Mutating a nanobody against a DUF6514 family protein

The target is a DUF6514 family protein from uncultured Agathobaculum sp., possibly a single domain of it: MAQYFYYPVPQKLILQEEETEYVSYGISVFQILEGSAREIHLVSDVSLDRDFVFTLAHRCTVKQLAPVHLLDVILDTLY

The binder starts as this nanobody, with residues numbered sequentially along each chain: QVQLQESGGGLVQPGGSLRLSCAASGRTSGLAIASWFRQAPGKEREFVAVASLIDDNTFYADSVQGRFTVSRDDAKNTVYLQMNSLKPEDTAVYYCAITAREGPSPTYEYWGQGTQVTVSS

Every structure and binding outcome here is a computer prediction, and none has been measured.

1. What happens when the nanobody takes S35R in CDR1 and N57G in CDR2? Prediction: binding weakens. Binder Ser35 only grazes target Ala37, whereas binder Asn57 rests against target Phe5 and Thr61 and hydrogen-bonds to His58. Glycine gives up that side chain, and arginine may crowd its surroundings. The mutant has no reliable modelled pose, and either mutation could be responsible.

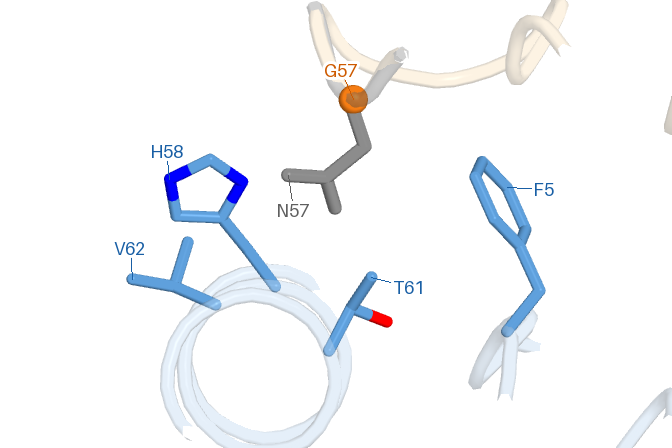
N57G laid onto the earlier pose near target Phe5, His58 and Thr61, with the old side chain gray, the new one orange and target residues blue. Each close-up shows one of several predicted models, with close polar atoms joined by dashes; a bond that most other predictions lack is treated as absent in the text.

2. How does the starting design respond to S52M in CDR2 with T107H in CDR3? Prediction: the pair is deleterious to binding. Binder Ser52 lies against target Phe5, and binder Thr107 against target Phe30 and Glu39. Both replacements are larger and may not fit, but with no trustworthy pose their effects cannot be separated.

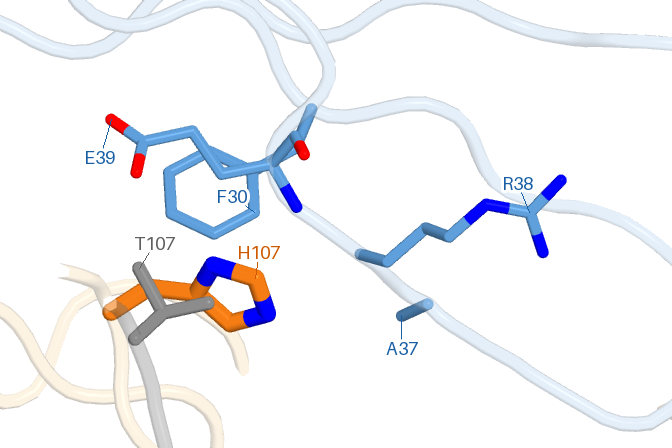
T107H beside target Phe30, Ala37 and Glu39.

3. What about F59G in CDR2 together with R101T in CDR3? Prediction: these mutations diminish binding. Binder Phe59 covers target Phe5, Thr61 and Gln64, while binder Arg101 touches target Val9 and forms a salt bridge with Glu39. The mutant lacks both the ring and the positive charge, and either loss could explain its uncertain placement.

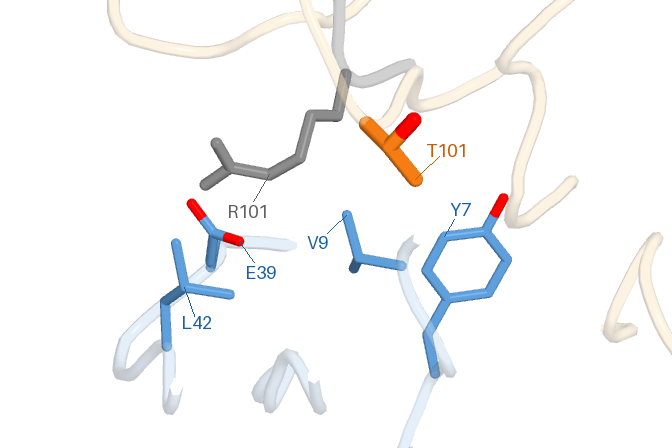
R101T laid onto the earlier pose near target Tyr7, Val9 and Glu39.

4. Does I33D, in CDR1, change anything? Prediction: it weakens binding. Binder Ile33 sits on Phe5 and Phe30, aromatic residues on the target's strands. Burying a carboxylate against them would cost its contact with water and offer no compensating charge, a likely reason why no convincing complex emerges.

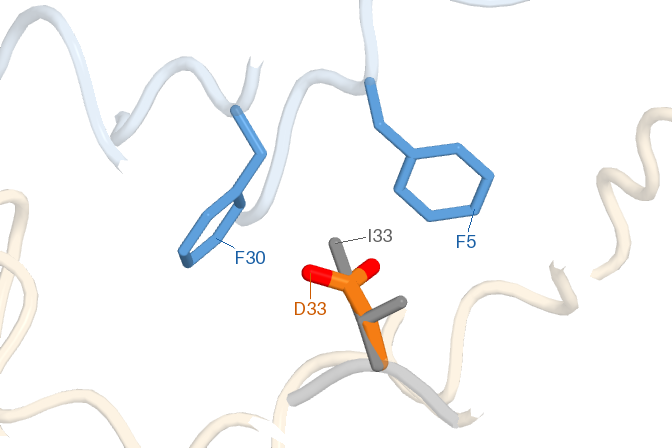
I33D laid onto the earlier pose beside target Phe5 and Phe30.

5. What follows from making both S52R and D56E in CDR2? Prediction: binding is diminished, and the mutant's position is unresolved. Binder Asp56 only brushes target His58, and glutamate keeps its charge. Replacing the binder's small Ser52 with arginine next to target Phe5 is the more drastic change, though this pair cannot establish it as the cause.

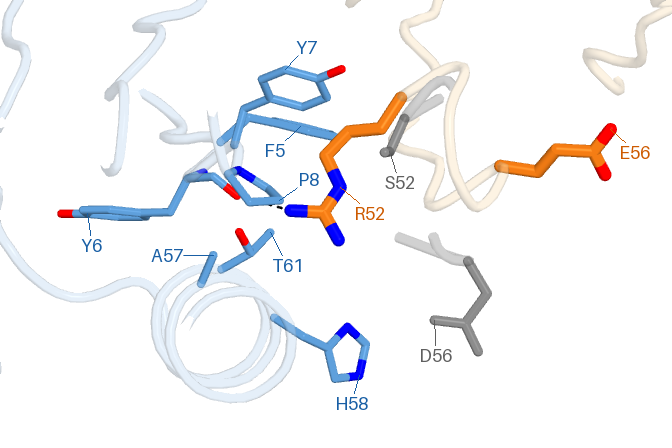
S52R and D56E near target Phe5, Tyr7 and His58.

6. How does E109I in CDR3 fare? Prediction: it is deleterious to binding. Binder Glu109 hydrogen-bonds to the backbone of target Ala37. Isoleucine's side chain cannot do this and may be a poor neighbor for polar backbone groups, although no dependable pose is available to confirm that.

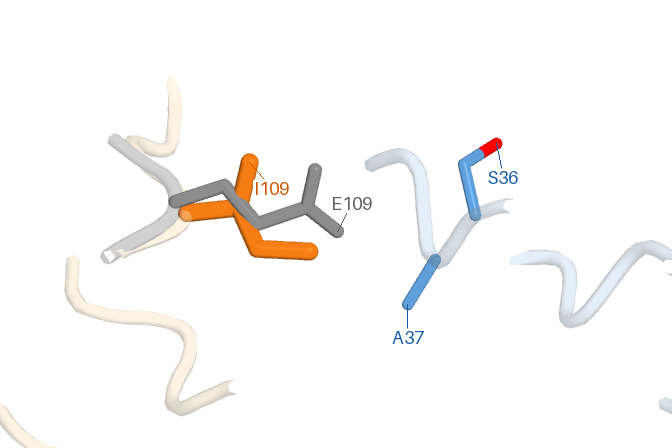
E109I laid onto the earlier pose near target Ser36 and Ala37.

7. What does I33V do in CDR1? Prediction: it strengthens binding. Binder residue 33 keeps its contact with target Phe30 and trades Phe5 for Tyr7. Elsewhere, binder Phe37 reaches target Ala37 and binder Asn57 gains a hydrogen bond to target Thr61. There are apparent costs: binder Val50 leaves target Ile32, binder Glu109 loses its backbone hydrogen bond, and binder Glu44 approaches the like-charged target Glu34. Valine, still branched and hydrophobic but one carbon smaller, may let the whole interface settle better. This mutant becomes the current lead.

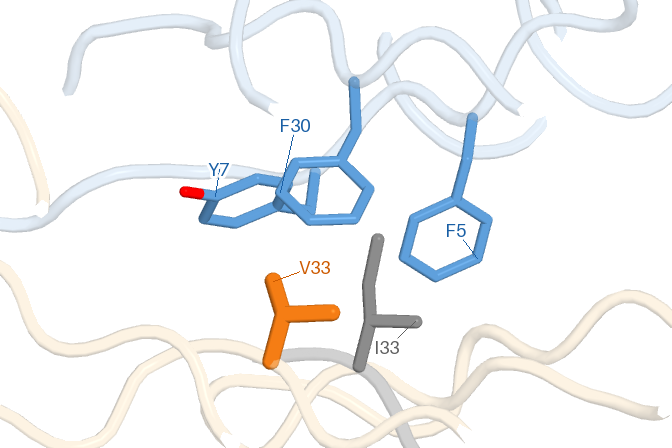
I33V among target Phe5, Tyr7 and Phe30.

8. On the current lead, what is the effect of N57F in CDR2? Prediction: binding weakens sharply. Here binder Asn57 touches target Phe5 and Thr61, hydrogen-bonding to Thr61 and to the backbone of Tyr6. Phenylalanine adds bulk and cannot make those bonds, and the model finds no secure placement. Together with the earlier glycine mutant, this suggests a need for a compact polar side chain.

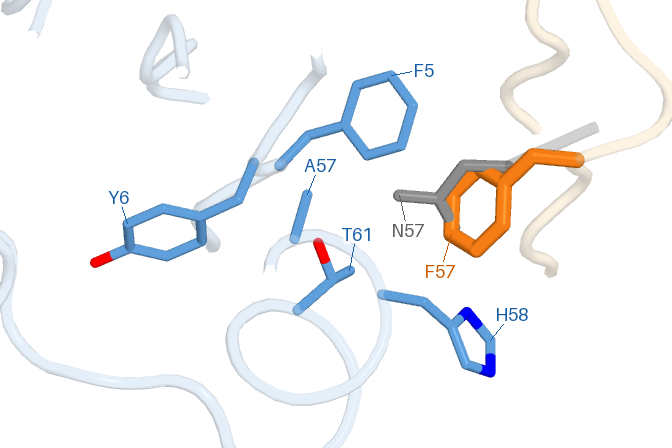
N57F near target Phe5, Tyr6, His58 and Thr61.

9. What if CDR3 takes R101V? Prediction: the mutation greatly diminishes binding. Binder Arg101 forms a salt bridge with target Glu39, and valine has neither the reach nor the charge to replace it. The mutant cannot be placed reliably, but as a single mutation it shows that position 101 matters by itself in the model.

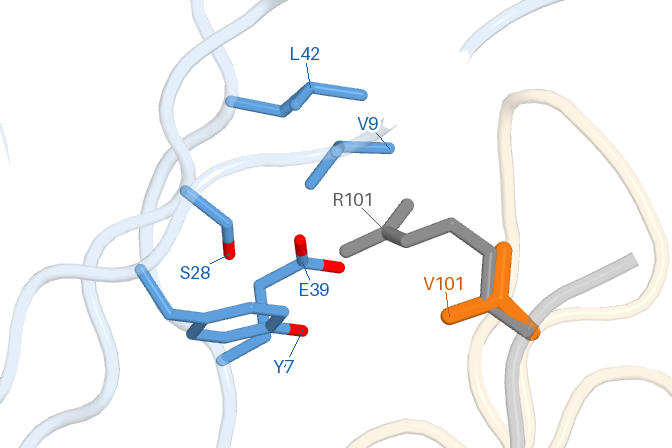
R101V laid onto the earlier pose near target Tyr7, Val9 and Glu39.

10. And R101P at the same position? Prediction: it is strongly deleterious to binding, with no credible pose. Proline removes the salt bridge to target Glu39 and also constrains the loop's backbone. Threonine, valine and proline all lack arginine's long, positively charged side chain, which is the simplest explanation they share.

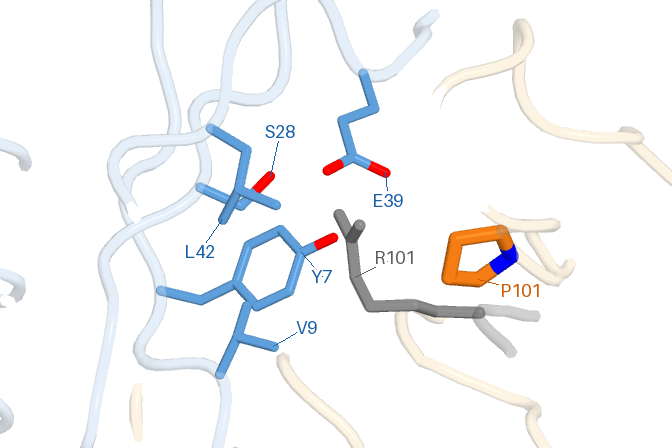
R101P near target Tyr7, Val9 and Glu39.

11. How do V33N in CDR1 and S52D in CDR2 act together? Prediction: they weaken binding severely. Binder Val33 contacts target Tyr7 and Phe30, and binder Ser52 contacts target Phe5. An amide and a carboxylate may both be poorly suited to this aromatic surface. The pose is uncertain, and once again position 52 has changed only alongside another.

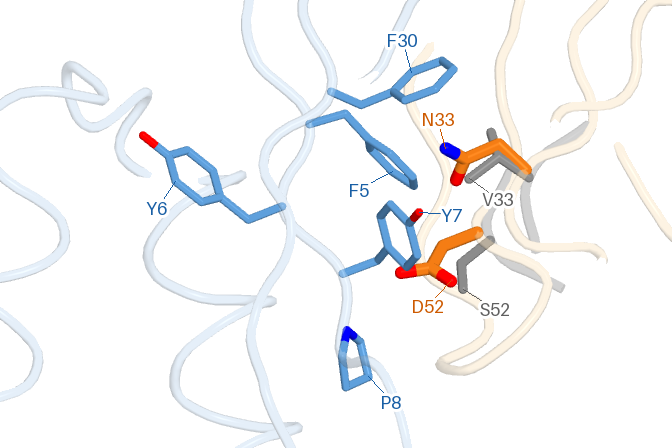
V33N and S52D laid onto the earlier pose near target Phe5, Tyr7 and Phe30.

12. Where does V33A leave the current lead? Prediction: binding is greatly diminished, and no firm pose remains. Alanine is nonpolar but probably too short to fill the space that binder Val33 occupies against target Tyr7 and Phe30. Across the variants at position 33, both hydrophobicity and size seem to count, with valine the best fit.

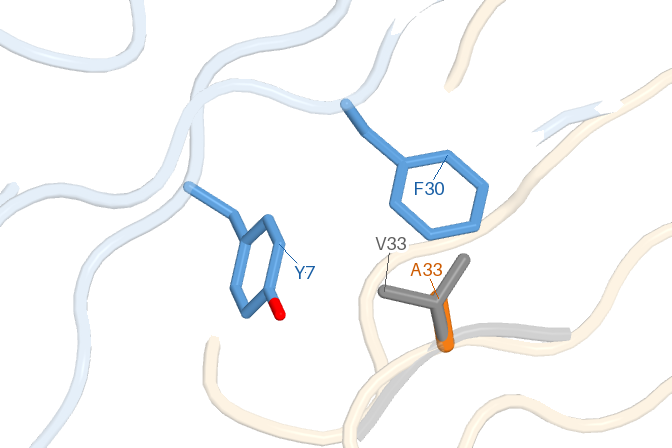
V33A laid onto the earlier pose beside target Tyr7 and Phe30.

13. What comes of A32D, next door in CDR1? Prediction: it boosts binding. Binder Ala32 simply touches target Tyr7, whereas aspartate keeps that contact and adds a hydrogen bond to it. Tyrosine carries a hydroxyl as well as a ring, which plausibly explains why aspartate suits position 32 despite faring poorly at 33. A32D joins I33V in the current lead.

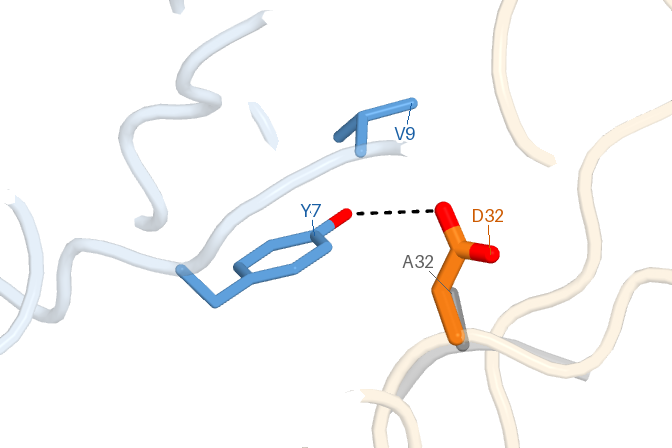
A32D beside target Tyr7 and Val9.

14. What is the result of P104E and E109Q, both in CDR3? Prediction: the pair is beneficial to binding. Binder Pro104 has no lasting target contact, but Glu104 hydrogen-bonds to target Gln11. Binder Glu109 now only skims target Ala37, and Gln109 regains a hydrogen bond to its backbone, something an amide can do and the isoleucine tried earlier cannot. Meanwhile binder Val50 meets target Phe30, and binder Asn57 loses its bonds to target Tyr6 and Thr61. The new polar contacts may account for the gain, but neither mutation can be credited alone. Both pass into the current lead.

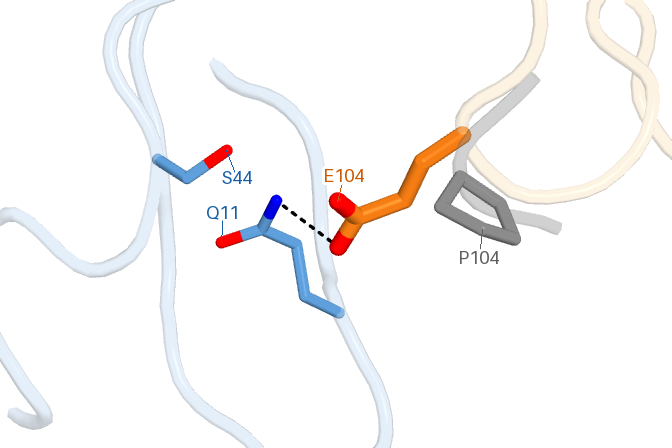
P104E near target Gln11 and Ser44.

15. What do S35T in CDR1 and T107N in CDR3 do? Prediction: they are roughly neutral for binding. As serine or threonine, binder residue 35 makes only glancing contact with target Phe30 and Ala37. Binder Asn107 retains threonine's contact with target Glu39 and adds a hydrogen bond. An extra bond need not bring a net gain, perhaps because it replaces bonds to water. The current lead stays as it is.

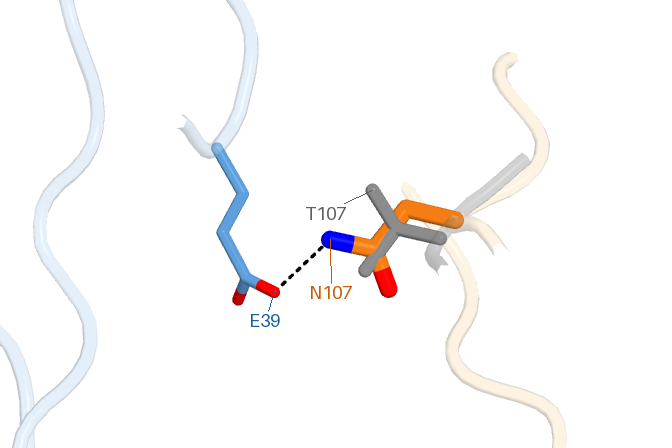
T107N beside target Glu39.

16. How about G103S in CDR3? Prediction: binding is essentially unchanged. Neither glycine nor serine at binder position 103 holds a persistent contact with the target, so the loop seems to accept a small side chain without benefiting. The mutation is not kept.

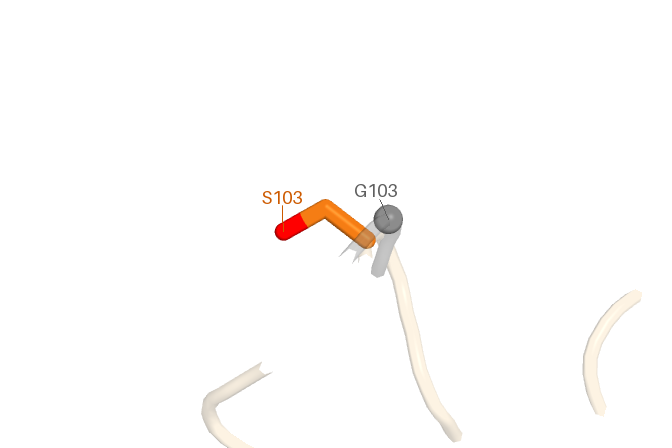
G103S, with no target residue close enough to be drawn.

17. What does E102L do in the same loop? Prediction: it weakens binding substantially. Neither Glu102 nor Leu102 of the binder engages the target steadily, so direct contacts do not explain the result. Farther away, binder Arg45 loses its hydrogen bond to the backbone of target Gly35, binder Val50 leaves target Phe30, and binder Asn57 gains contact with target Phe54. A change in loop shape might shift the binder, but that is conjecture.

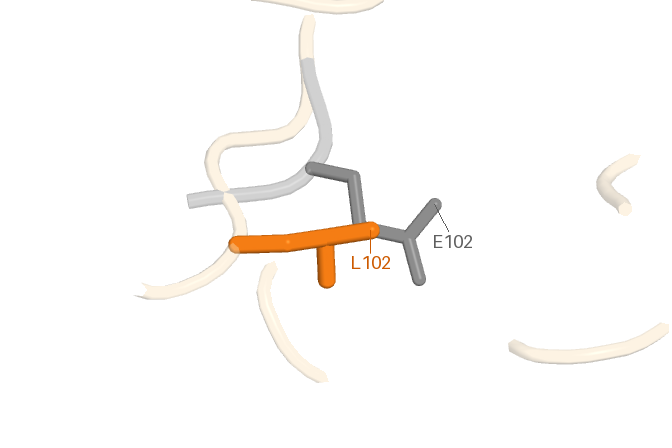
E102L, with no target residue near enough to be shown.

The best design overall is mutant 14, carrying A32D, I33V, P104E and E109Q. It is predicted to bind far more strongly than the starting nanobody, with moderate confidence in the modelled interface. Its sequence is: QVQLQESGGGLVQPGGSLRLSCAASGRTSGLDVASWFRQAPGKEREFVAVASLIDDNTFYADSVQGRFTVSRDDAKNTVYLQMNSLKPEDTAVYYCAITAREGESPTYQYWGQGTQVTVSS

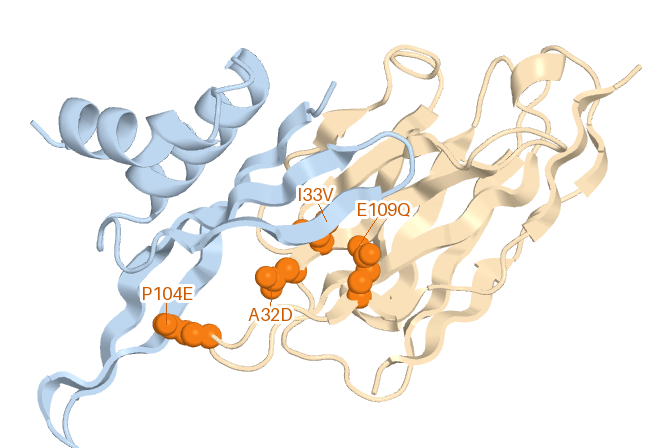
The whole final complex, with the target pale blue, the binder pale orange and the side chains that differ from the start as orange spheres.

What, then, does this target want from a binder? The predictions favor close packing over its aromatic strand residues Phe5, Tyr7 and Phe30. Binder Val33 supplies a branched hydrophobic side chain of suitable size, supported by Val50, Ser52, Ile54, Phe59 and Thr99. The binder's framework residues Phe37, Arg45 and Phe47 hold the target stretch from Ile32 to Ala37 through packing and hydrogen bonds to its backbone, although they were never varied.

Around this core, the predictions favor well-placed polar partners: binder Arg101 for target Glu39, binder Asp32 for target Tyr7, and binder Asn57 by target His58. Binder Glu104 and Gln109, favored as a pair, reach target Gln11 and the backbone of Ala37.

They disfavor aspartate or alanine at binder position 33, an aromatic ring at 57, loss of the arginine at 101 and isoleucine at 109. Larger or charged residues at 52 look unpromising, though they were tried only in pairs. Leucine at 102 is also disfavored, so even a residue with no steady target contact can matter to predicted binding.